Student: The target is an endodeoxyribonuclease, with this sequence: MTVAALVLRLNGEPRGKGRPRVDARGAFPRIHTDSKTAKYERSVRAAAAAEMDGRDPFEGPVSVALRFRMPIPRSATKRVRAAMAAGEIAHTSRSDLDNMAKAILDALNTVAFADDAQICRLFCTKVYAETPGVDVKVEAFAPQAGAEQ

The starting minibinder has this sequence: SDSEEERKAAIAALRRITKKQTAGEIADDVYYVVKKKSGEEAAERYKRAFERREKKRGPSVSFEDAIEAFIEVFPDSAAQSLPRLARILRNLQ

The predicted pose of the binder on its target:
């Protein structure tokens, strides 16, 4: 019954889902796939598949935790950089957490889990860090009677 | 030998798995798998090995070029590493 969690630590500045773009000149809205975002998602997907190492996707409910490590601005003073790296300054600048999470979850779909409907708990944070990247954990979720408040 | 037969079977499986991908797309997937499994240095060796073949072959670069680049980086373990690669890439579909 105990199935090993998928644990990934990936470097590189996190990317979020691109917004669909509407070509005002066209008769119909067109969605343009950003090639950099597509490559990012493919790289996450390949790393996840490598970590799964031939295992089938998790079956049943899963819990997913995502921690986005955001780059500290080059303009930050030494004092501010240290505070950011220490977690004393929350990341509230642009880089929407939901868009970044969606990119990771789409990359994991069919690799870590067959359907994102399996995700019954999703935990996401974004923090400043010296080494940008994303930490991912996917594990089987075992609900317990009366455990939720 | 048994090793050669395992290698041939893995390459056939890889071809089936990647049949809808270009050589460049295959190489990109393999690059990130190697990076995760074997580290940055091995991944960069793979990238350079594929790029040499791409430069030589131009538009004719093929599935075989992507796989030969992998074997160049892992010549002694191909009988073990190619079946593993096939299992991983199957999950990418």
């Amino acid at each position: 019954m105990t199935v090993a969690a998928l644990v990934l630590r990936l470097n590189g500045e996190p990317r979020g889902k691109g917004r669909p773009r509407v070509d005002a000149r066209g008769a119909f809205p067109r969605i343009h796939t950003d090639s950099k975002t597509a490559k990012y998602e493919r790289s996450v997907r390949a790393a996840a598949a490598a970590e799964m190492d031939g295992r089938d996707p998790f079956e049943g409910p899963v819990s997913v935790a995502l921690r986005f490590r955001m780059p500290i601005p080059r303009s930050a003073t030494k004092r501010v950089r240290a505070a950011m790296a220490a977690g004393e300054i929350a990341h509230t600048s642009r880089s929407d957490l939901d868009n970044m999470a969606k990119a990771i979850l789409d990359a994991l779909n069919t690799v870590a889990f067959a359907d994102d409907a399996q995700i019954c708990r999703l935990f996401c944070t974004k923090v400043y860090a010296e080494t940008p990247g994303v930490d991912v954990k996917v594990e089987a979720f075992a609900p317990q009677a009366g455990a939720e408040q | 030998s048994d090793s050669e037969e395992e290698r041939k079977a893995a390459i056939a499986a890889l071809r089936r798995i990647t049949k809808k991908q270009t050589a460049g797309e295959i190489a990109d997937d393999v690059y990130y798998v190697v990076k995760k499994k074997s580290g940055e240095e091995a991944a960069e060796r793979y990238k350079r090995a594929f790029e040499r073949r791409e430069k030589k072959r131009g538009p004719s670069v093929s599935f075989e070029d992507a796989i030969e680049a992998f074997i160049e980086v892992f010549p002694d373990s191909a009988a073990q590493s190619l079946p593993r690669l096939a299992r991983i890439l199957r999950n990418l579909q």

Tutor: All structures and binding effects discussed here are computed predictions, not experimental measurements.

Student: What happens when the binder takes D29E, K37R and L92F together?

Tutor: Asp29 forms a salt bridge with target Arg42. Lys37 bridges to target Asp53, rests against Ala50 and hydrogen-bonds to its backbone. Leu92 lies against target Arg45, Ala46 and Ala49, with a backbone hydrogen bond to Arg45. Predicted binding is greatly reduced. No reliable bound arrangement emerges, and the blame cannot be assigned to one substitution.

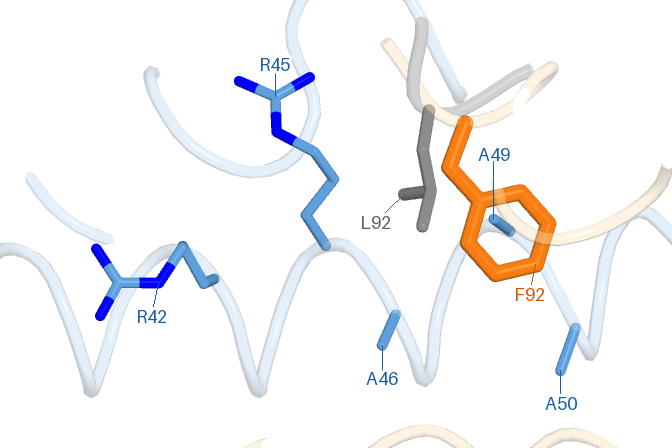
L92F near target Arg42, Arg45, Ala46 and Ala49, with the old side chain gray, the new one orange and target residues blue. These views use one predicted model apiece and draw its polar contacts as dashes; the discussion ignores those that don't recur across predictions.

Student: And D29E alone, at the salt bridge with target Arg42?

Tutor: It is predicted to diminish binding sharply, leaving the binder's placement uncertain. Glutamate keeps the charge but adds a methylene, so the pairing probably depends on aspartate's shorter reach.

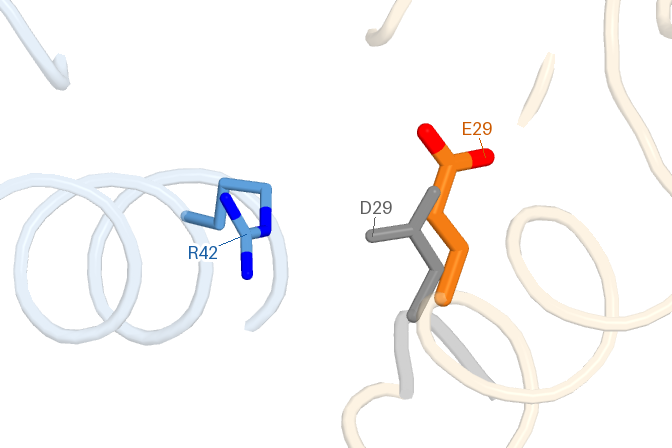
D29E beside target Arg42.

Student: What about D29W, R84F and I88H?

Tutor: Asp29 pairs with target Arg42 and Arg84 with target Asp53, while Ile88 covers target Ala49 and Ala50. This variant is expected to be a much weaker binder, with no dependable docking. Removing two charged partners and putting a polar ring against the alanines could each contribute.

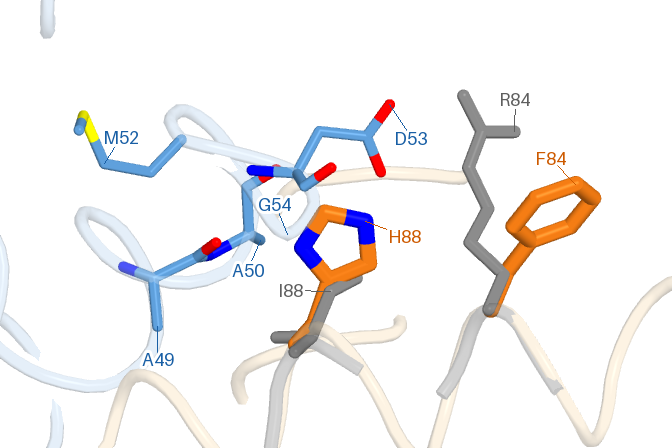
I88H and R84F, overlaid on the earlier pose, near target Ala49, Ala50 and Asp53.

Student: How do Q21K, K37R and I88M fare?

Tutor: Gln21, in a binder loop, only grazes target Arg42. Lys37 holds target Ala50 and Asp53, and Ile88 meets target Ala49 and Ala50. The modelled interaction gets far weaker, and no contacts can be trusted. The substitutions at 37 and 88 preserve chemical character, so shape may matter, though Lys21 might also repel target Arg42.

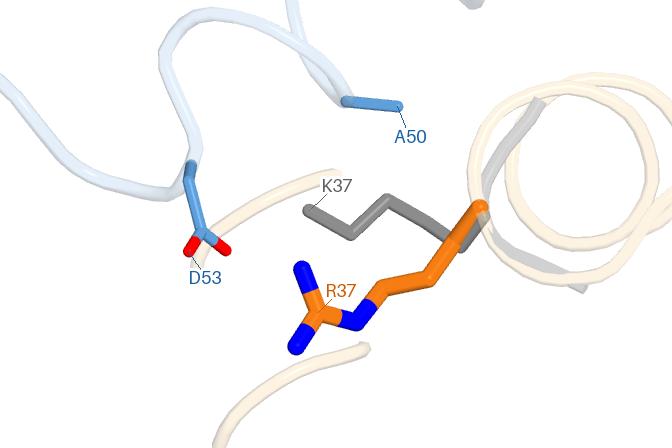
K37R, overlaid on the earlier pose, with target Ala50 and Asp53.

Student: Suppose the substitutions are Q21M, V33Q and K36Y.

Tutor: Gln21 brushes target Arg42, and Val33 brushes target Ala46 and Ala50. Lys36 lies along target Ala47, Ala50 and Glu51, forming a salt bridge with the glutamate. The result is a far poorer predicted binder without a settled position. A longer, polar residue at 33 may crowd the alanines, but its effect is not isolated.

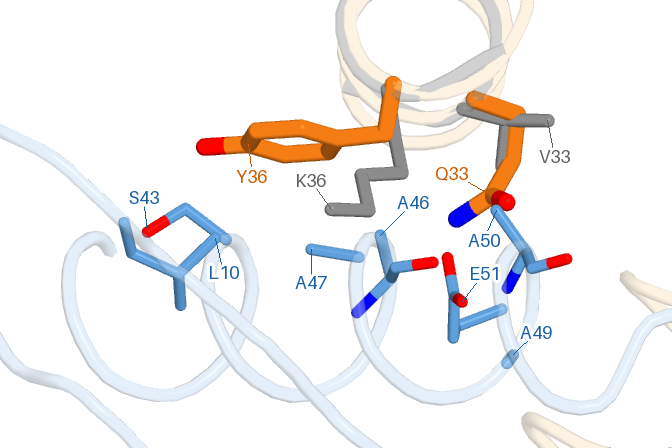
K36Y and V33Q, overlaid on the earlier pose, near target Ala46, Ala47, Ala50 and Glu51.

Student: What does Y32N do?

Tutor: Tyr32 rests against target Ser43. With asparagine, predicted binding is essentially unchanged. Asn32 touches target Ser43 and Ala46, suggesting that the aromatic ring is dispensable. The starting sequence remains the best design so far.

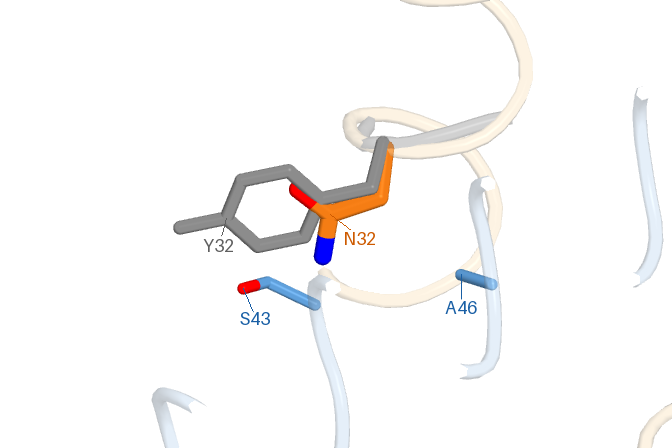
Y32N beside target Ser43 and Ala46.

Student: And K37E, where the lysine contacts target Ala50 and Asp53?

Tutor: Predicted binding is severely reduced, and the complex is poorly defined. A likely cause is that an acid facing target Asp53 turns attraction into repulsion.

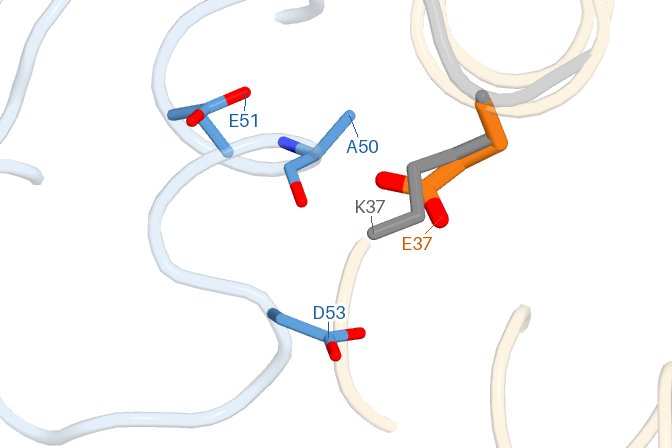
K37E, overlaid on the earlier pose, near target Ala50, Glu51 and Asp53.

Student: What about R87E?

Tutor: Arg87 makes only glancing contact with target Gly54. The variant is expected to be a much weaker binder and has no reliable placement. That faint contact does not explain the loss, but the new negative charge may be unwelcome near target Asp53.

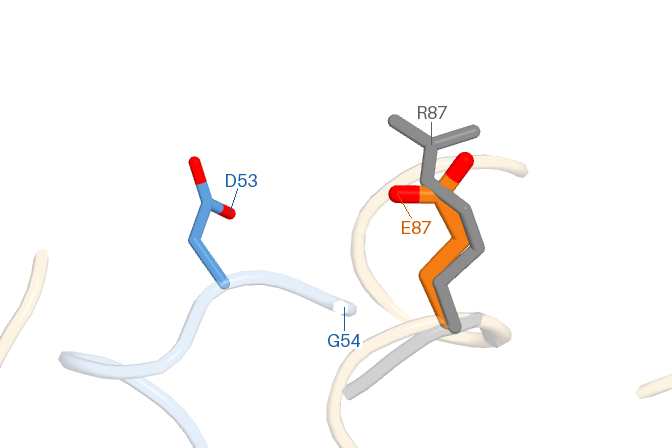
R87E, overlaid on the earlier pose, with target Asp53 and Gly54.

Student: How does N91E turn out?

Tutor: Asn91 hydrogen-bonds to the backbone of target Arg55. The modelled interaction gets much weaker, with no clear bound geometry. Glutamate's side chain cannot donate a hydrogen bond, and it may be repelled by the target loop carrying Asp53 and Asp56.

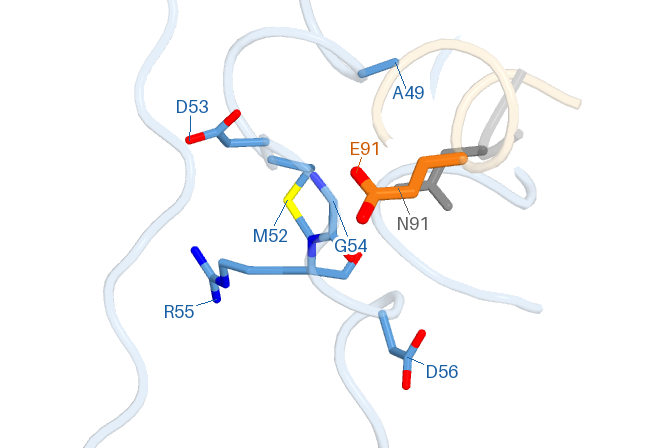
N91E, overlaid on the earlier pose, near target Asp53, Arg55 and Asp56.

Student: What happens with I88V, opposite target Ala49 and Ala50?

Tutor: This is predicted to diminish binding greatly, and the docking becomes uncertain. Valine is just one carbon smaller, but alanines protrude so little that the binder probably has to supply the reach.

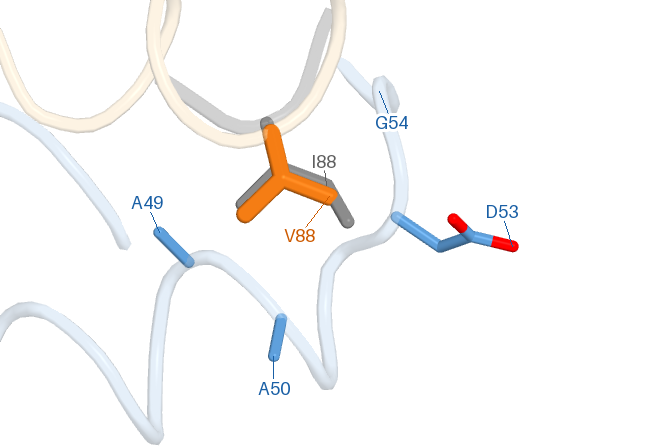
I88V near target Ala49, Ala50 and Asp53.

Student: And L92M?

Tutor: Leu92 sits against Arg45, Ala46 and Ala49 on the target helix. The substitution is predicted to boost binding greatly. Met92 keeps those contacts and the backbone hydrogen bond to target Arg45, and also reaches target Arg42. Its flexible, unbranched chain seems to follow the helix surface better. This becomes the best design so far.

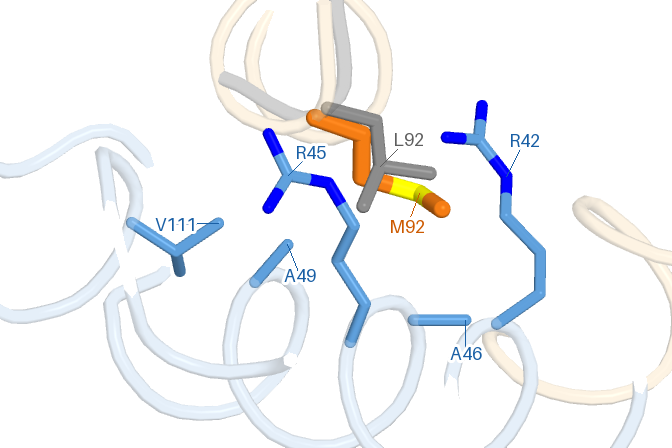
L92M with target Arg42, Arg45, Ala46 and Ala49.

Student: Keeping Met92, what if we add Y32N, R84K and N91R?

Tutor: Tyr32 touches target Ser43, Arg84 pairs with target Asp53, and Asn91 bonds to the backbone of target Arg55. Predicted binding stays about the same, so these are not kept. Asn32 meets target Ser43 and Ala46. Lys84 has no lasting contact, but Arg87 takes over target Asp53. Arg91 bridges to target Asp56, and Met92 gains a backbone hydrogen bond to target Arg42. Gains and losses may cancel.

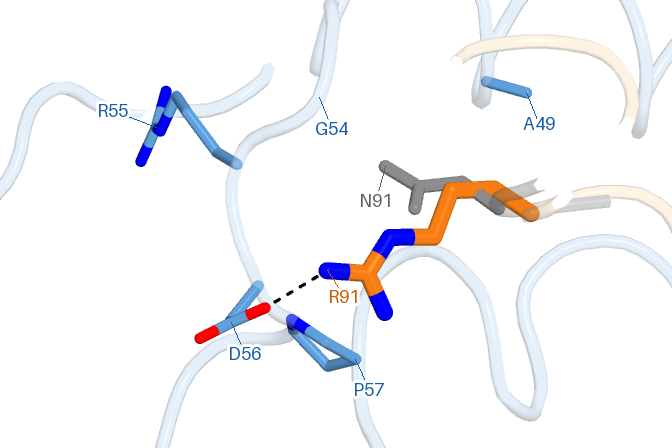
N91R near target Gly54, Arg55 and Asp56.

Student: What about D29P, Y32H and I88T?

Tutor: On the target, the old residues contact Arg42, Ser43 and the Ala49 and Ala50 pair, respectively. This is a much poorer predicted binder, with no trustworthy fit. Proline removes the salt bridge and can distort a helix, while threonine is smaller and more polar than isoleucine. Either could matter.

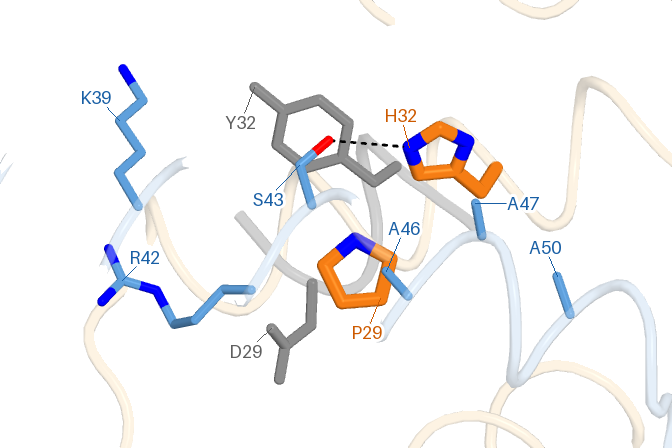
Y32H and D29P near target Arg42, Ser43 and Ala46.

Student: How about Y32N, K36F and N91R?

Tutor: Tyr32 meets target Ser43, Lys36 lies over target Ala47 and Ala50 while pairing with Glu51, and Asn91 bonds to target Arg55. Predicted binding is improved, and all three join Met92 in the best design so far.

Asn32 still touches target Ser43. Phe36 gives up the salt bridge but keeps the lysine's packing and extends it to Leu8 and Leu10 in the target's strand. Arg91 lies against target Ala49, Met52 and Val111 and hydrogen-bonds to the backbones of Met52 and Arg55. Target Asp53 now pairs with binder Arg87 instead of Lys37 and touches binder Ile88. Met92 loses target Ala49 but gains a backbone hydrogen bond to target Arg42. Broader nonpolar packing is a plausible reason for the gain, though no substitution can take sole credit.

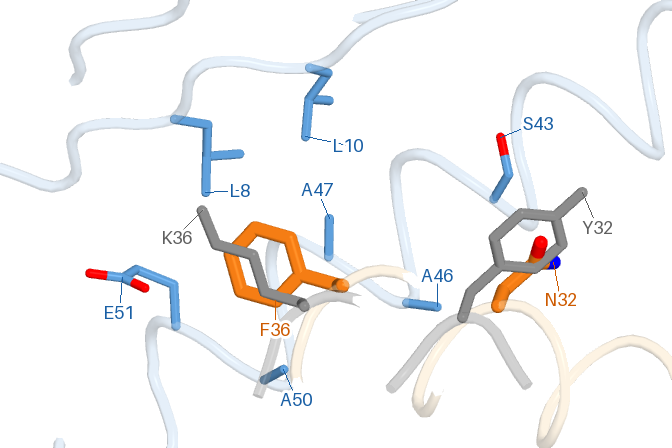
K36F and Y32N with target Leu8, Leu10, Ser43, Ala47 and Glu51.

Student: From there, what do D29E, F36I and R87F do?

Tutor: Asp29 and Arg87 form salt bridges with target Arg42 and Asp53, and Phe36 spans the target's leucines and helix. The modelled interaction gets far weaker, and the binder lacks a convincing position. D29E alone is damaging in the starting design and may suffice here, so the other two are hard to judge.

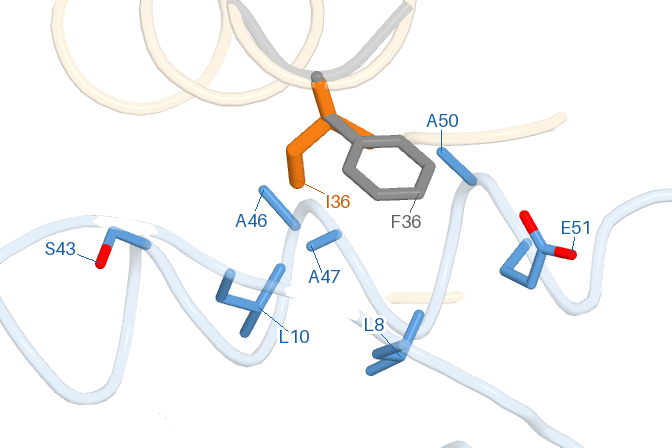
F36I, overlaid on the earlier pose, near target Leu8, Leu10, Ala47 and Ala50.

Student: And R84K alone?

Tutor: In the best design so far, Arg84 only skims target Asp53. Predicted binding is effectively unchanged, and the arginine stays. Lys84 makes no persistent contact, which probably costs little because binder Arg87 already partners that aspartate.

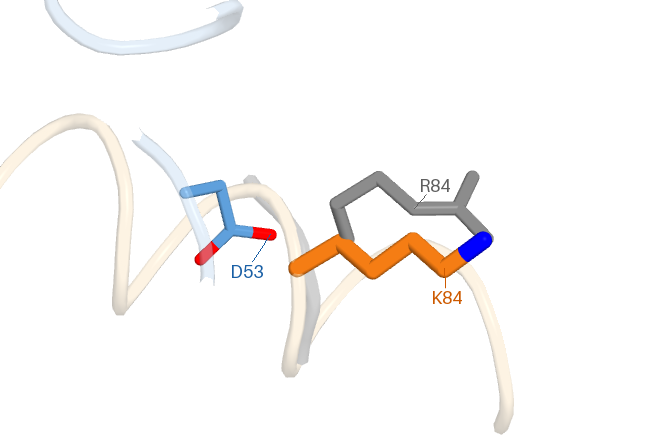
R84K beside target Asp53.

Student: Which design comes out best overall?

Tutor: The one carrying Y32N, K36F, N91R and L92M. It is expected to be a much stronger binder than the start, and its interface is predicted with confidence. Its sequence is: SDSEEERKAAIAALRRITKKQTAGEIADDVYNVVKFKSGEEAAERYKRAFERREKKRGPSVSFEDAIEAFIEVFPDSAAQSLPRLARILRRMQ

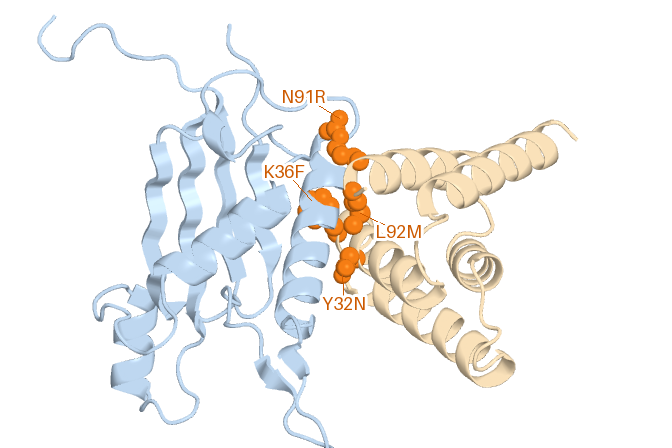
The final complex, with the target pale blue, the binder pale orange and the side chains changed by Y32N, K36F, N91R and L92M as orange spheres.

Student: So what does this target want from a binder?

Tutor: The predictions favor close nonpolar packing along its alanine-rich helix, flanked by matching charges. On the binder, that means methionine at 92, the clearest single gain, and isoleucine at 88. Phenylalanine at 36 reaches the target's leucines and arginine at 91 bonds to its loop backbone, though these are favored as part of a combination. Keep aspartate at 29 for target Arg42, and lysine at 37 and arginine at 87 near target Asp53. Position 32 tolerates asparagine, and 84 tolerates lysine.

The predictions argue against glutamate at 37, 87 or 91, near the target's acidic loop. They also warn against seemingly mild changes in length, such as extending binder Asp29 to glutamate or trimming Ile88 to valine.